# A Minibinder Against a Bacteroidia Acyl-CoA Thioesterase, Swap by Swap

## The starting design and its target

The target was an acyl-CoA thioesterase from Bacteroidia, possibly one domain of the full protein. Enzymes of this family cut the thioester bond that joins an acyl group to coenzyme A.

Target sequence: MKDYFFELKMKVRDYECDAQGIVNNANYQHYMEHTRHEFILYRGIRFSELHEQGIDPVVARIALEYKSPLKGGDEFISKLNVRKEGIRYVFEQDIYRAEDERLCVKAVVECVCVIKGRLGTHEMFDKILE

The binder was a helical minibinder of 81 residues.

Starting design: EEIELSESQELKAADVLKKYLKKKGVDEQSNFLTVKIFLRIVKKNGGKISKEDLFEFGKVVADLEPSEVTELWDFFKKLAQ

Modelled complex:
């Protein structure tokens, strides 16, 4: 069983679906972005503090595997881990349907920090690794 | 070694990078994100870009070989002239 640093229960909204009631693929990235933002807050990092320090975390690469679709009204659990590979922060993000815990989407999201115009790392942001 | 790009030259440099990544077979989403990061770095430096920073960007963000980054650097130097 995979150990996760953080999880968030969410619900599919009707406007996130196509005409057949199935979640549009682009919205999975939105769910994952929201989860990363909530995780950062959970680790005690304020976005205003990141801005003041000139720390700009940005997505460099994202890869998704669509296993099973979510539909309108579904509740799901958005889970993540993060590790550091050099100056890359690698988020492993998986989405599970809440009803039956079926794996719906697997993702790897690679982020870097731009700090005052240079790629780098910062101890404030590294709190996400603790 | 450092160059300085005007705002219009920054856009031309971004276009060069975009076309290079497309030719290399990089998918549209990865290309877009890579170019976005490039522009953010250059803008935060007031249009200045060092050779060392471009090599680190190429390695970490763009997955480019040193020879590929050298080729881009040479194009960017010509743009800055």
């Amino acid at each position: 069983m995979k150990d996760y640093f953080f999880e968030l229960k969410m619900k599919v909204r009707d406007y996130e679906c196509d005409a057949q009631g199935i979640v549009n693929n682009a919205n999975y990235q939105h769910y994952m972005e929201h989860t990363r933002h909530e995780f950062i807050l959970y680790r005690g990092i304020r976005f205003s503090e990141l801005h003041e320090q000139g720390i700009d975390p940005v997505v460099a690469r994202i890869a998704l595997e669509y296993k099973s679709p979510l539909k309108g009204g579904d509740e799901f659990i958005s889970k993540l881990n993060v590790r550091k590979e050099g100056i890359r922060y690698v988020f492993e993000q998986d989405i599970y349907r809440a009803e039956d815990e079926r794996l719906c989407v697997k993702a790897v999201v690679e982020c870097v920090c731009v700090i005052k115009g240079r790629l780098g790392t910062h101890e404030m942001f590294d709190k996400i690794l603790e | 070694e450092e160059i300085e790009l005007s705002e219009s030259q920054e856009l031309k440099a971004a276009d060069v990078l975009k076309k290079y990544l497309k030719k290399k077979g990089v998918d549209e989403q990865s290309n877009f994100l890579t170019v976005k990061i490039f522009l953010r770095i250059v803008k935060k430096n007031g249009g200045k870009i060092s050779k060392e920073d471009l090599f680190e960007f190429g390695k970490v963000v763009a997955d480019l070989e040193p020879s590929e980054v050298t080729e881009l650097w040479d194009f960017f130097k010509k743009l800055a002239q």

The structures and rankings below were all computed, not measured, so every statement about binding is a prediction. The starting design had no trustworthy modelled placement on the target, which means that none of its side chains could be assigned a partner at the outset. Each candidate carried one or two swaps and was compared with the current lead, the best design up to that point.

## Helix 2 and the loop after helix 3

The first candidate combined I41L, in helix 2, with D63M, in the loop after helix 3. Neither Ile41 nor Asp63 had a known target contact, because the starting design had no reliable placement. Predicted binding was essentially unchanged, and the starting design remained the lead. Leu41 and Met63 could not be placed with confidence either, so the contacts offered no explanation. Exchanging one greasy side chain for another at 41, and a charged one for a greasy one at 63, left the basic uncertainty where it was.

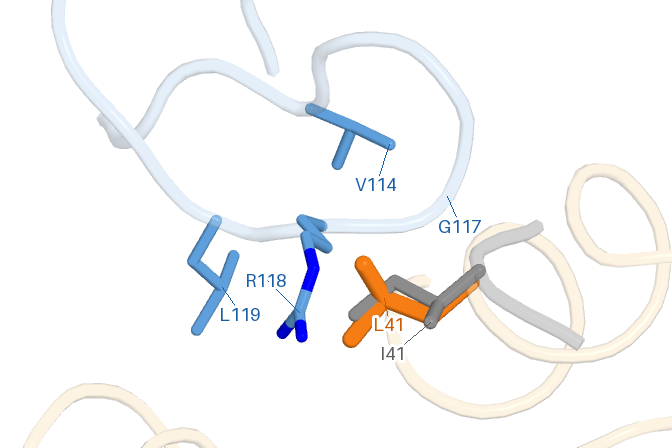
Close-up of I41L, with the old side chain in gray, the new one in orange and target residues Val114, Gly117, Arg118 and Leu119 in blue. Here and below, any dashes link polar atoms that lie close in one sampled model; some don't hold up in repeat predictions, and the text doesn't count them.

The next candidate carried a single swap, S30N, also in helix 2. Ser30 had no dependable contact to lose. This candidate ranked far higher and became the current lead. The model now had a confident placement, in which Asn30 lay against target Arg61 and its side chain hydrogen-bonded to the backbone of target Ile62. Asparagine is larger than serine and carries an amide, which probably helped it to reach and hold that polar backbone.

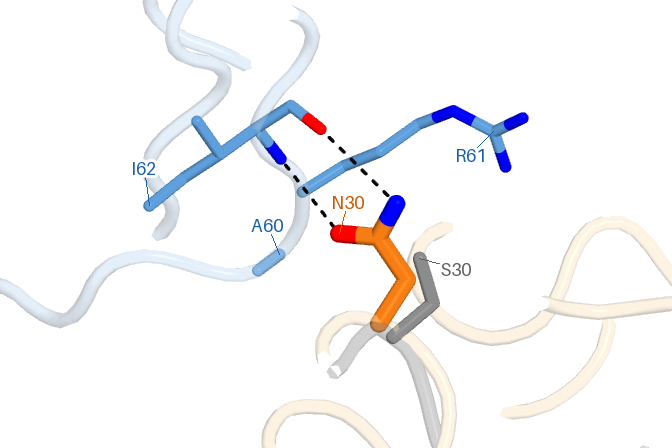
Close-up of S30N beside target residues Ala60, Arg61 and Ile62.

With a placement in hand, the following candidate paired I41N with K59Y. In the lead, Ile41 sat against target Val114 and Leu119, while Lys59, in helix 3, only brushed target Arg88. Predicted binding was far weaker, and the lead stayed as it was. The confident placement was gone, so no new contacts could be read. Polar asparagine was probably a poor substitute for isoleucine beside valine and leucine, although the pair did not show how much K59Y contributed.

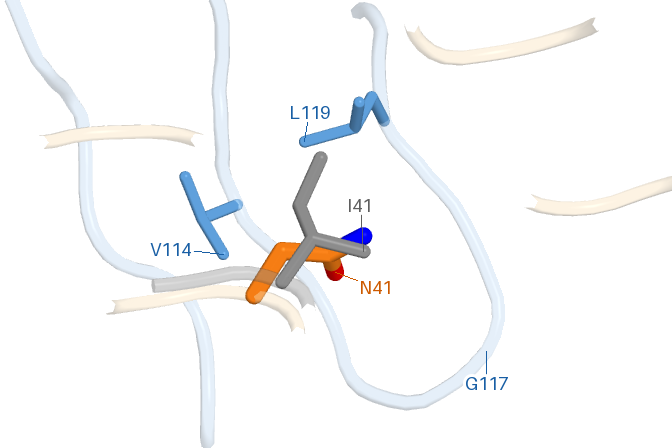
Close-up of I41N with target residues Val114, Gly117 and Leu119.

## Positions 36, 44 and 30 on helix 2

K36R and K44Q came next, both in helix 2. Lys36 had made no lasting contact with the target, and Lys44 had rested against target Gly117. The candidate ranked higher, and both swaps were carried forward. Arg36 made only a marginal contact with target Val59. Gln44 kept its place against Gly117 and added a side-chain hydrogen bond to that residue's backbone. The new bond is the more likely source of the gain, since an uncharged amide suits a polar backbone, but the two swaps were not tested apart.

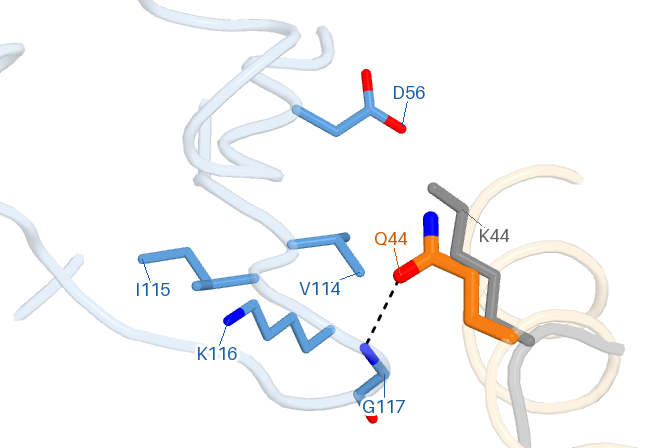
Close-up of K44Q with target residues Asp56, Val114, Ile115, Lys116 and Gly117.

Another candidate joined N30Y to Q44K, which put the original lysine back at 44. At stake were Asn30's contacts with target Arg61 and the Ile62 backbone, and Gln44's hydrogen bond and packing at Gly117. Predicted binding fell steeply, and the current lead was kept. The model again lost its confident placement, so neither new side chain had a readable contact. Lys44 had been present in an earlier confidently placed lead, which makes the bulky, aromatic Tyr30 the likelier problem, though this pair alone could not prove it.

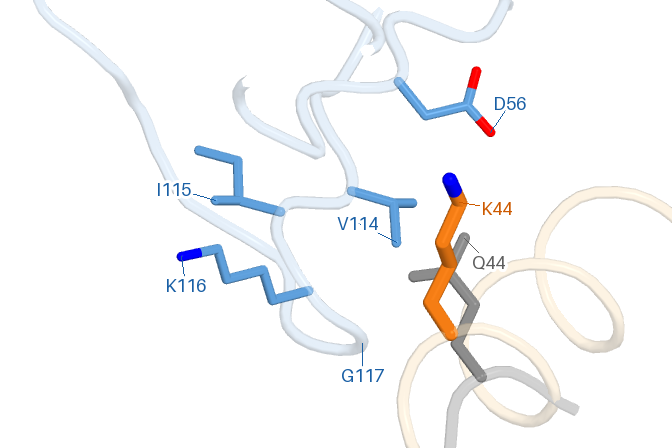
Close-up of Q44K with target residues Asp56, Val114, Ile115, Lys116 and Gly117.

## The middle of helix 2, with helix 3 alongside

I37L was then combined with a second appearance of K59Y. Ile37 packed against target Val58 and Ala60, and Lys59 still just grazed target Arg88. This candidate ranked lower and was set aside. Leu37 kept Val58 but lost Ala60, Tyr59 found no lasting partner, and the binder's Val61 gave up its packing on target Val112. The different shape of leucine may have fitted less well beside Ala60, but the effect of K59Y could not be separated from it.

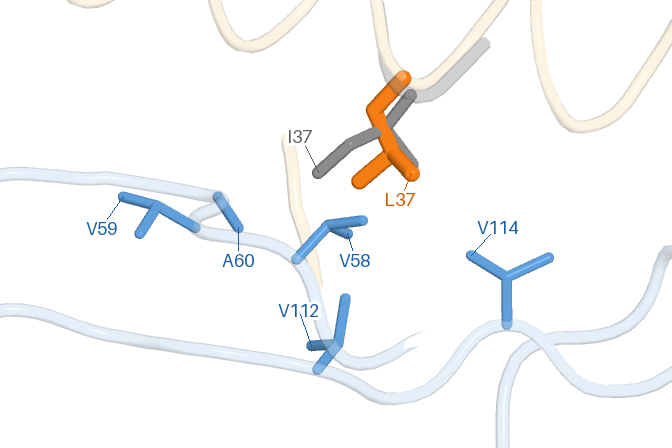
Close-up of I37L with target residues Val58, Val59, Ala60, Val112 and Val114.

L33M and D53E were tried together. Leu33, in helix 2, lay against target Ala60, and Asp53, in helix 3, formed a salt bridge with target Arg118. The predicted result was far weaker binding, so the lead did not change. On paper the contacts looked healthy: Met33 touched target Val59, Arg61 and Ile62 in place of Ala60, and Glu53 preserved the salt bridge. The binder's Val60 did lose its packing on target Leu119, but that seems too small a change to account for so large a drop, which the contacts leave unexplained.

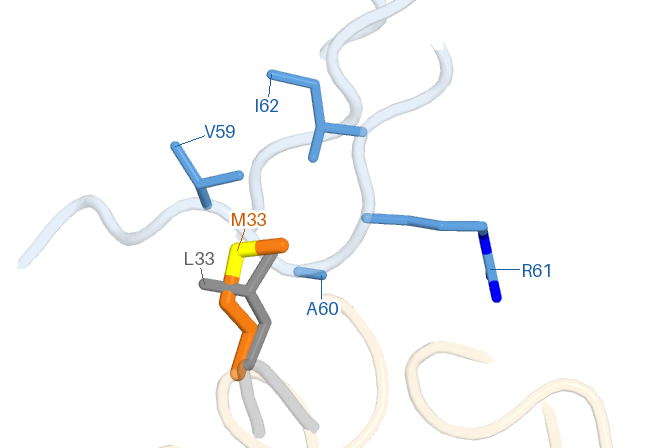
Close-up of L33M with target residues Val59, Ala60, Arg61 and Ile62.

T34V was next, together with a return of I41L. Thr34 had a slight contact with target Ala60, and Ile41 still packed on target Val114 and Leu119. The ranking hardly moved, and the lead stood. Val34 made the same slight contact as threonine had. Leu41 kept both of its partners and also reached target Gly117 and Arg118, but the binder's Val60 lost its packing on Leu119 and Val61 lost a backbone hydrogen bond to target Arg61. Those gains and losses may have roughly cancelled.

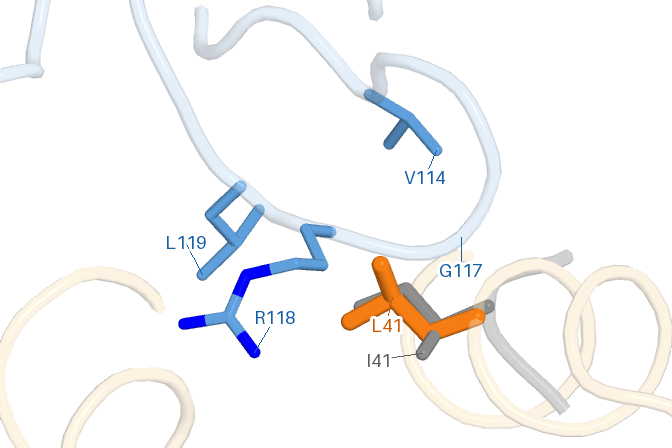
Close-up of I41L in the placed complex, with target residues Val114, Gly117, Arg118 and Leu119.

## Where helices 2 and 3 meet target residues 114 to 119

One candidate placed I41M in helix 2 and E56I in helix 3. Ile41 had its two familiar partners, Val114 and Leu119, and Glu56 also packed on target Leu119. Predicted binding was stronger, and both swaps entered the current lead. Met41 held on to Val114 and Leu119 and added Gly117, while Ile56 stayed on Leu119. Nearby, Gln44 gained side-chain hydrogen bonds to target Asp56 and the Lys116 backbone, and Asn45 lost its contacts with Gly117. A greasy residue in place of a charged one beside leucine is a plausible part of the gain, but the swaps were never separated.

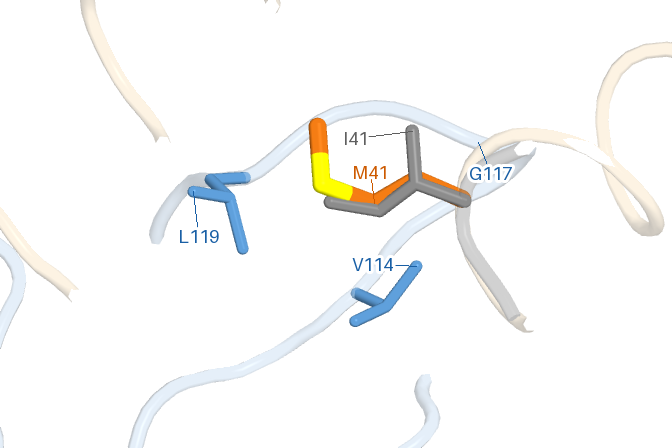
Close-up of I41M with target residues Val114, Gly117 and Leu119.

R40M and L54F followed. Arg40, in helix 2, formed a salt bridge with target Asp56 and packed on target Val58, whereas Leu54, in helix 3, had no lasting target contact. The candidate ranked higher and became the current lead. Met40 gave up the salt bridge, kept Val58 and took up packing on target Val114, a contact that Met41 lost. Phe54 still did not touch the target. The uncharged methionine probably suited the two valines better than arginine did, but any indirect help from Phe54 remained unresolved.

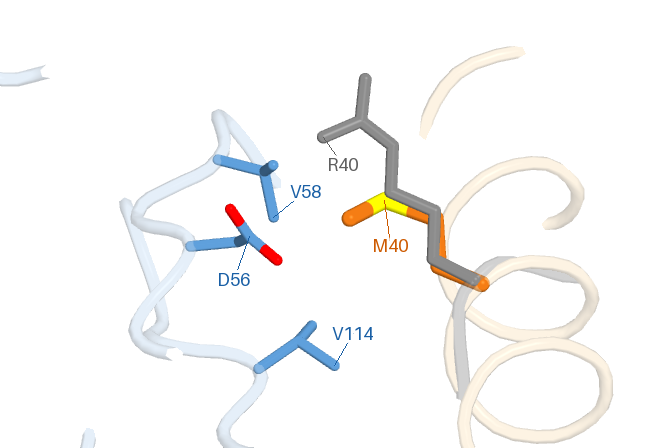
Close-up of R40M with target residues Asp56, Val58 and Val114.

## Back along helix 2

N30M was tested alone, so its effect could be read directly. Asn30 was still packing on target Arg61 and hydrogen-bonding to the Ile62 backbone. Predicted binding was weaker, and asparagine was retained. Met30 packed on both Arg61 and Ile62, but it could not replace the side-chain hydrogen bond, and the neighboring Gln29 lost its packing on Ile62. The missing hydrogen bond is the likeliest reason for the decline, since the added greasy contact did not make up for it.

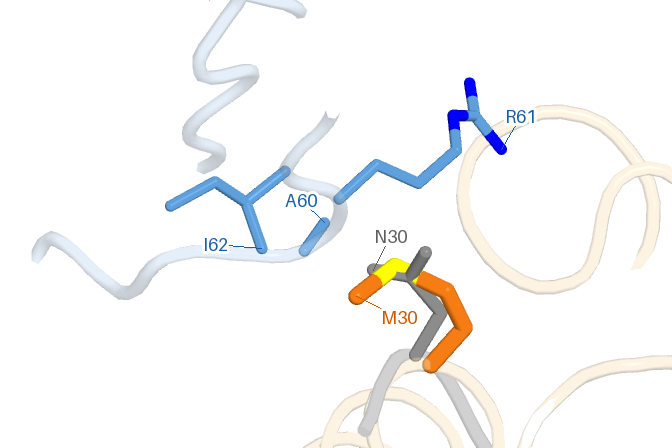
Close-up of N30M with target residues Ala60, Arg61 and Ile62.

M41S and Q44F were introduced as a pair. Met41 packed on target Gly117 and Leu119. Gln44 hydrogen-bonded to target Asp56 and to the backbones of Lys116 and Gly117, and also packed on Lys116. This candidate ranked far lower, leaving the lead in place. Ser41 hydrogen-bonded to the Gly117 backbone but no longer covered Leu119, while Phe44 packed on Lys116 and Gly117 without any of glutamine's hydrogen bonds. New contacts from the binder's Asn45 and Phe57 did not rescue it. The likely cause was the combined loss of greasy cover at 41 and polar bonding at 44, in unknown shares.

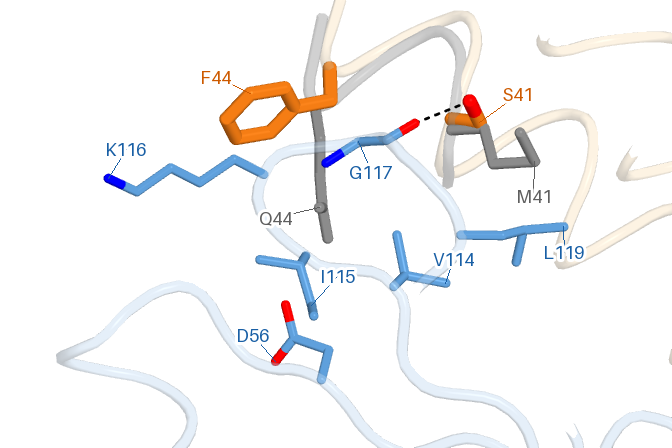
Close-up of M41S and Q44F with target residues Asp56, Val114, Ile115, Lys116, Gly117 and Leu119.

A lone I37V probed the middle of the helix again, where Ile37 packed on target Val58 and Ala60. There was no meaningful change in rank, and isoleucine stayed. Val37 kept Ala60 but lost Val58. Valine is only slightly smaller and just as greasy, which may be why the lost contact cost so little in the prediction.

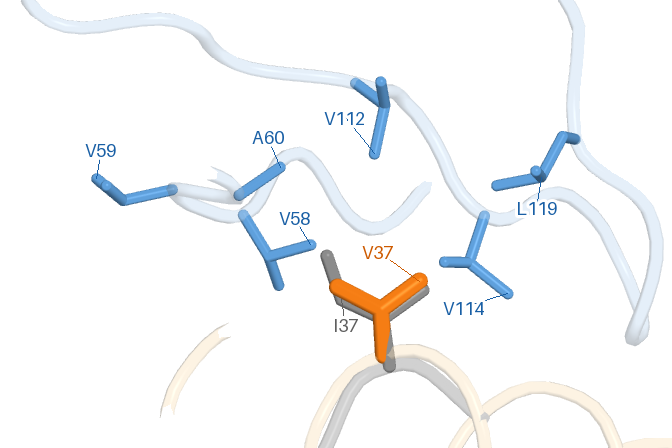
Close-up of I37V with target residues Val58, Val59, Ala60, Val112, Val114 and Leu119.

Q29R and I37G shared a candidate. The binder's Gln29 hydrogen-bonded to the target's own Gln29 and packed on target Ile62, and Ile37 was on Val58 and Ala60 as before. Predicted binding was far weaker, and neither swap was kept. Arg29 still packed on target Gln29 and Ile62 but lost the hydrogen bond, and Gly37 made no lasting contact at all. Removing the whole side chain at 37 probably hurt, although Q29R may have added to the loss.

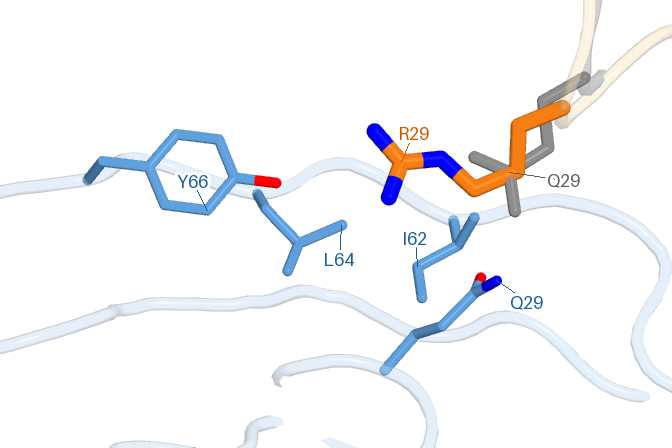
Close-up of Q29R with target residues Gln29, Ile62, Leu64 and Tyr66.

L33Q was then paired with Q44Y. Leu33 packed on target Ala60, and Gln44 had its hydrogen bonds to Asp56 and to the Lys116 and Gly117 backbones. The candidate ranked lower, and the lead was unchanged. Gln33 formed a side-chain hydrogen bond to the target Val59 backbone but lost its packing on Ala60. Tyr44 packed on Lys116 and Gly117 and made none of the earlier hydrogen bonds. The loss of that polar network may have mattered most, but the pair left the question open.

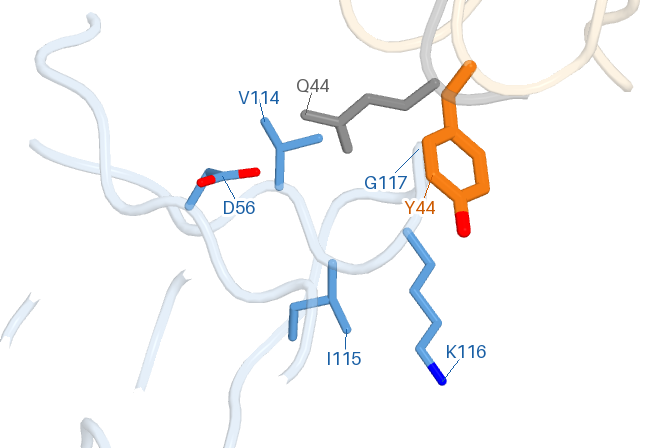
Close-up of Q44Y with target residues Asp56, Val114, Ile115, Lys116 and Gly117.

M40W stood alone. Met40 packed on target Val58 and Val114. Predicted binding was weaker, so methionine held its position. Trp40 kept Val58 and touched target Asp56 but lost Val114, and Gln44 lost its contacts with Lys116. The large, rigid ring system was probably harder to accommodate here than methionine's slimmer chain.

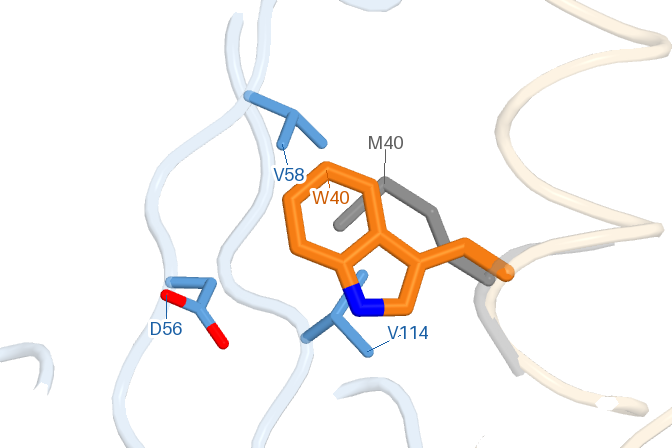
Close-up of M40W with target residues Asp56, Val58 and Val114.

## The loop after helix 3, revisited

D63E returned to the loop, where Asp63 only skimmed target Arg61. The ranking was practically level, and the lead was not replaced. Glu63 formed salt bridges with target Arg61 and Arg88, but it also came close to the like-charged target Glu110, and Gln44 lost its packing on Lys116. The repulsion may have offset the attraction.

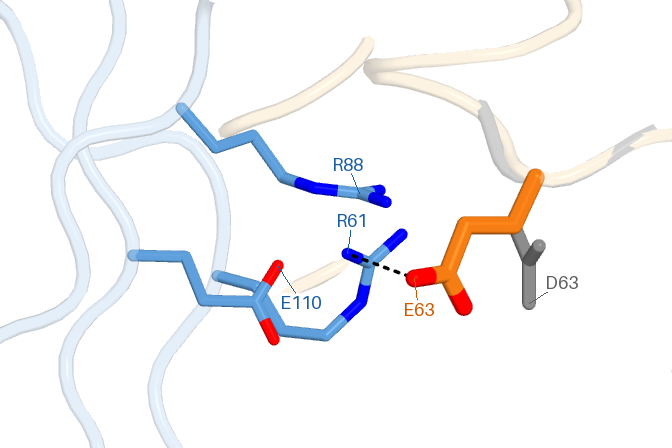
Close-up of D63E with target residues Arg61, Arg88 and Glu110.

## The final design

The best design overall was the lead that emerged from R40M plus L54F. It carried S30N, K36R, R40M, I41M, K44Q, L54F and E56I, ranked far higher than the starting design, and had a confident modelled interface.

Final design: EEIELSESQELKAADVLKKYLKKKGVDEQNNFLTVRIFLMMVKQNGGKISKEDFFIFGKVVADLEPSEVTELWDFFKKLAQ

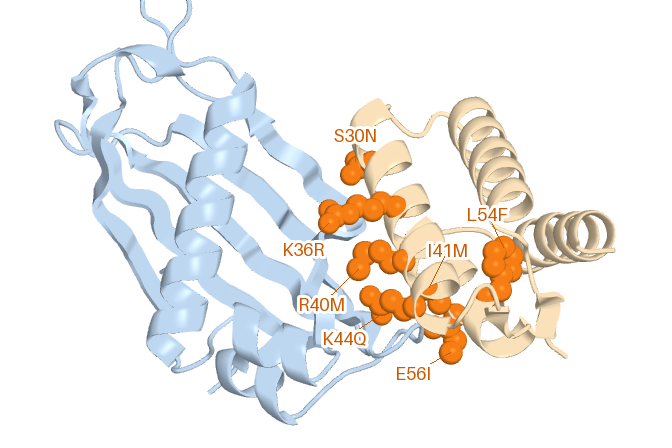
The whole final complex, with the target in pale blue, the binder in pale orange and the side chains that differ from the start as orange spheres.

## What this target wants from a binder

The predictions favor a helix laid along target strand residues 56 to 62, with a second helix helping to cover the 112 to 119 region. Position 30 wants asparagine, which pairs with the Ile62 backbone. Methionine there was weaker when tested alone, and tyrosine failed in a pair.

Through the middle, 33 and 37 favor medium-sized greasy residues against Val58 and Ala60. Valine matched isoleucine at 37, whereas the glycine candidate fell sharply. Leucine remained the choice at 33, but both of its replacements were tested alongside other swaps. At 40 and 41, methionine suits the patch formed by Val58, Val114, Gly117 and Leu119. Tryptophan at 40 was weaker on its own, and the polar replacements at 41 appeared only in pairs that did badly.

Position 44 favors glutamine, whose uncharged amide can bond to Asp56 and the backbones of Lys116 and Gly117. Lysine, phenylalanine and tyrosine all accompanied weaker predictions, though never alone. On helix 3, isoleucine at 56 fits Leu119, and Asp53 offers a salt bridge to Arg118. Val60 and Val61 also contribute contacts, but they were never varied. Position 63 looks tolerant, so it is a poor place to expect large gains.

The patterns to avoid are trading away a side-chain hydrogen bond for extra greasy contact at 30, and placing bulky aromatics at 40 or, more tentatively, at 30 and 44. A longer list of contacts did not guarantee a higher rank, so single swaps at 33, 41, 44 and 53 would be the most informative next tests.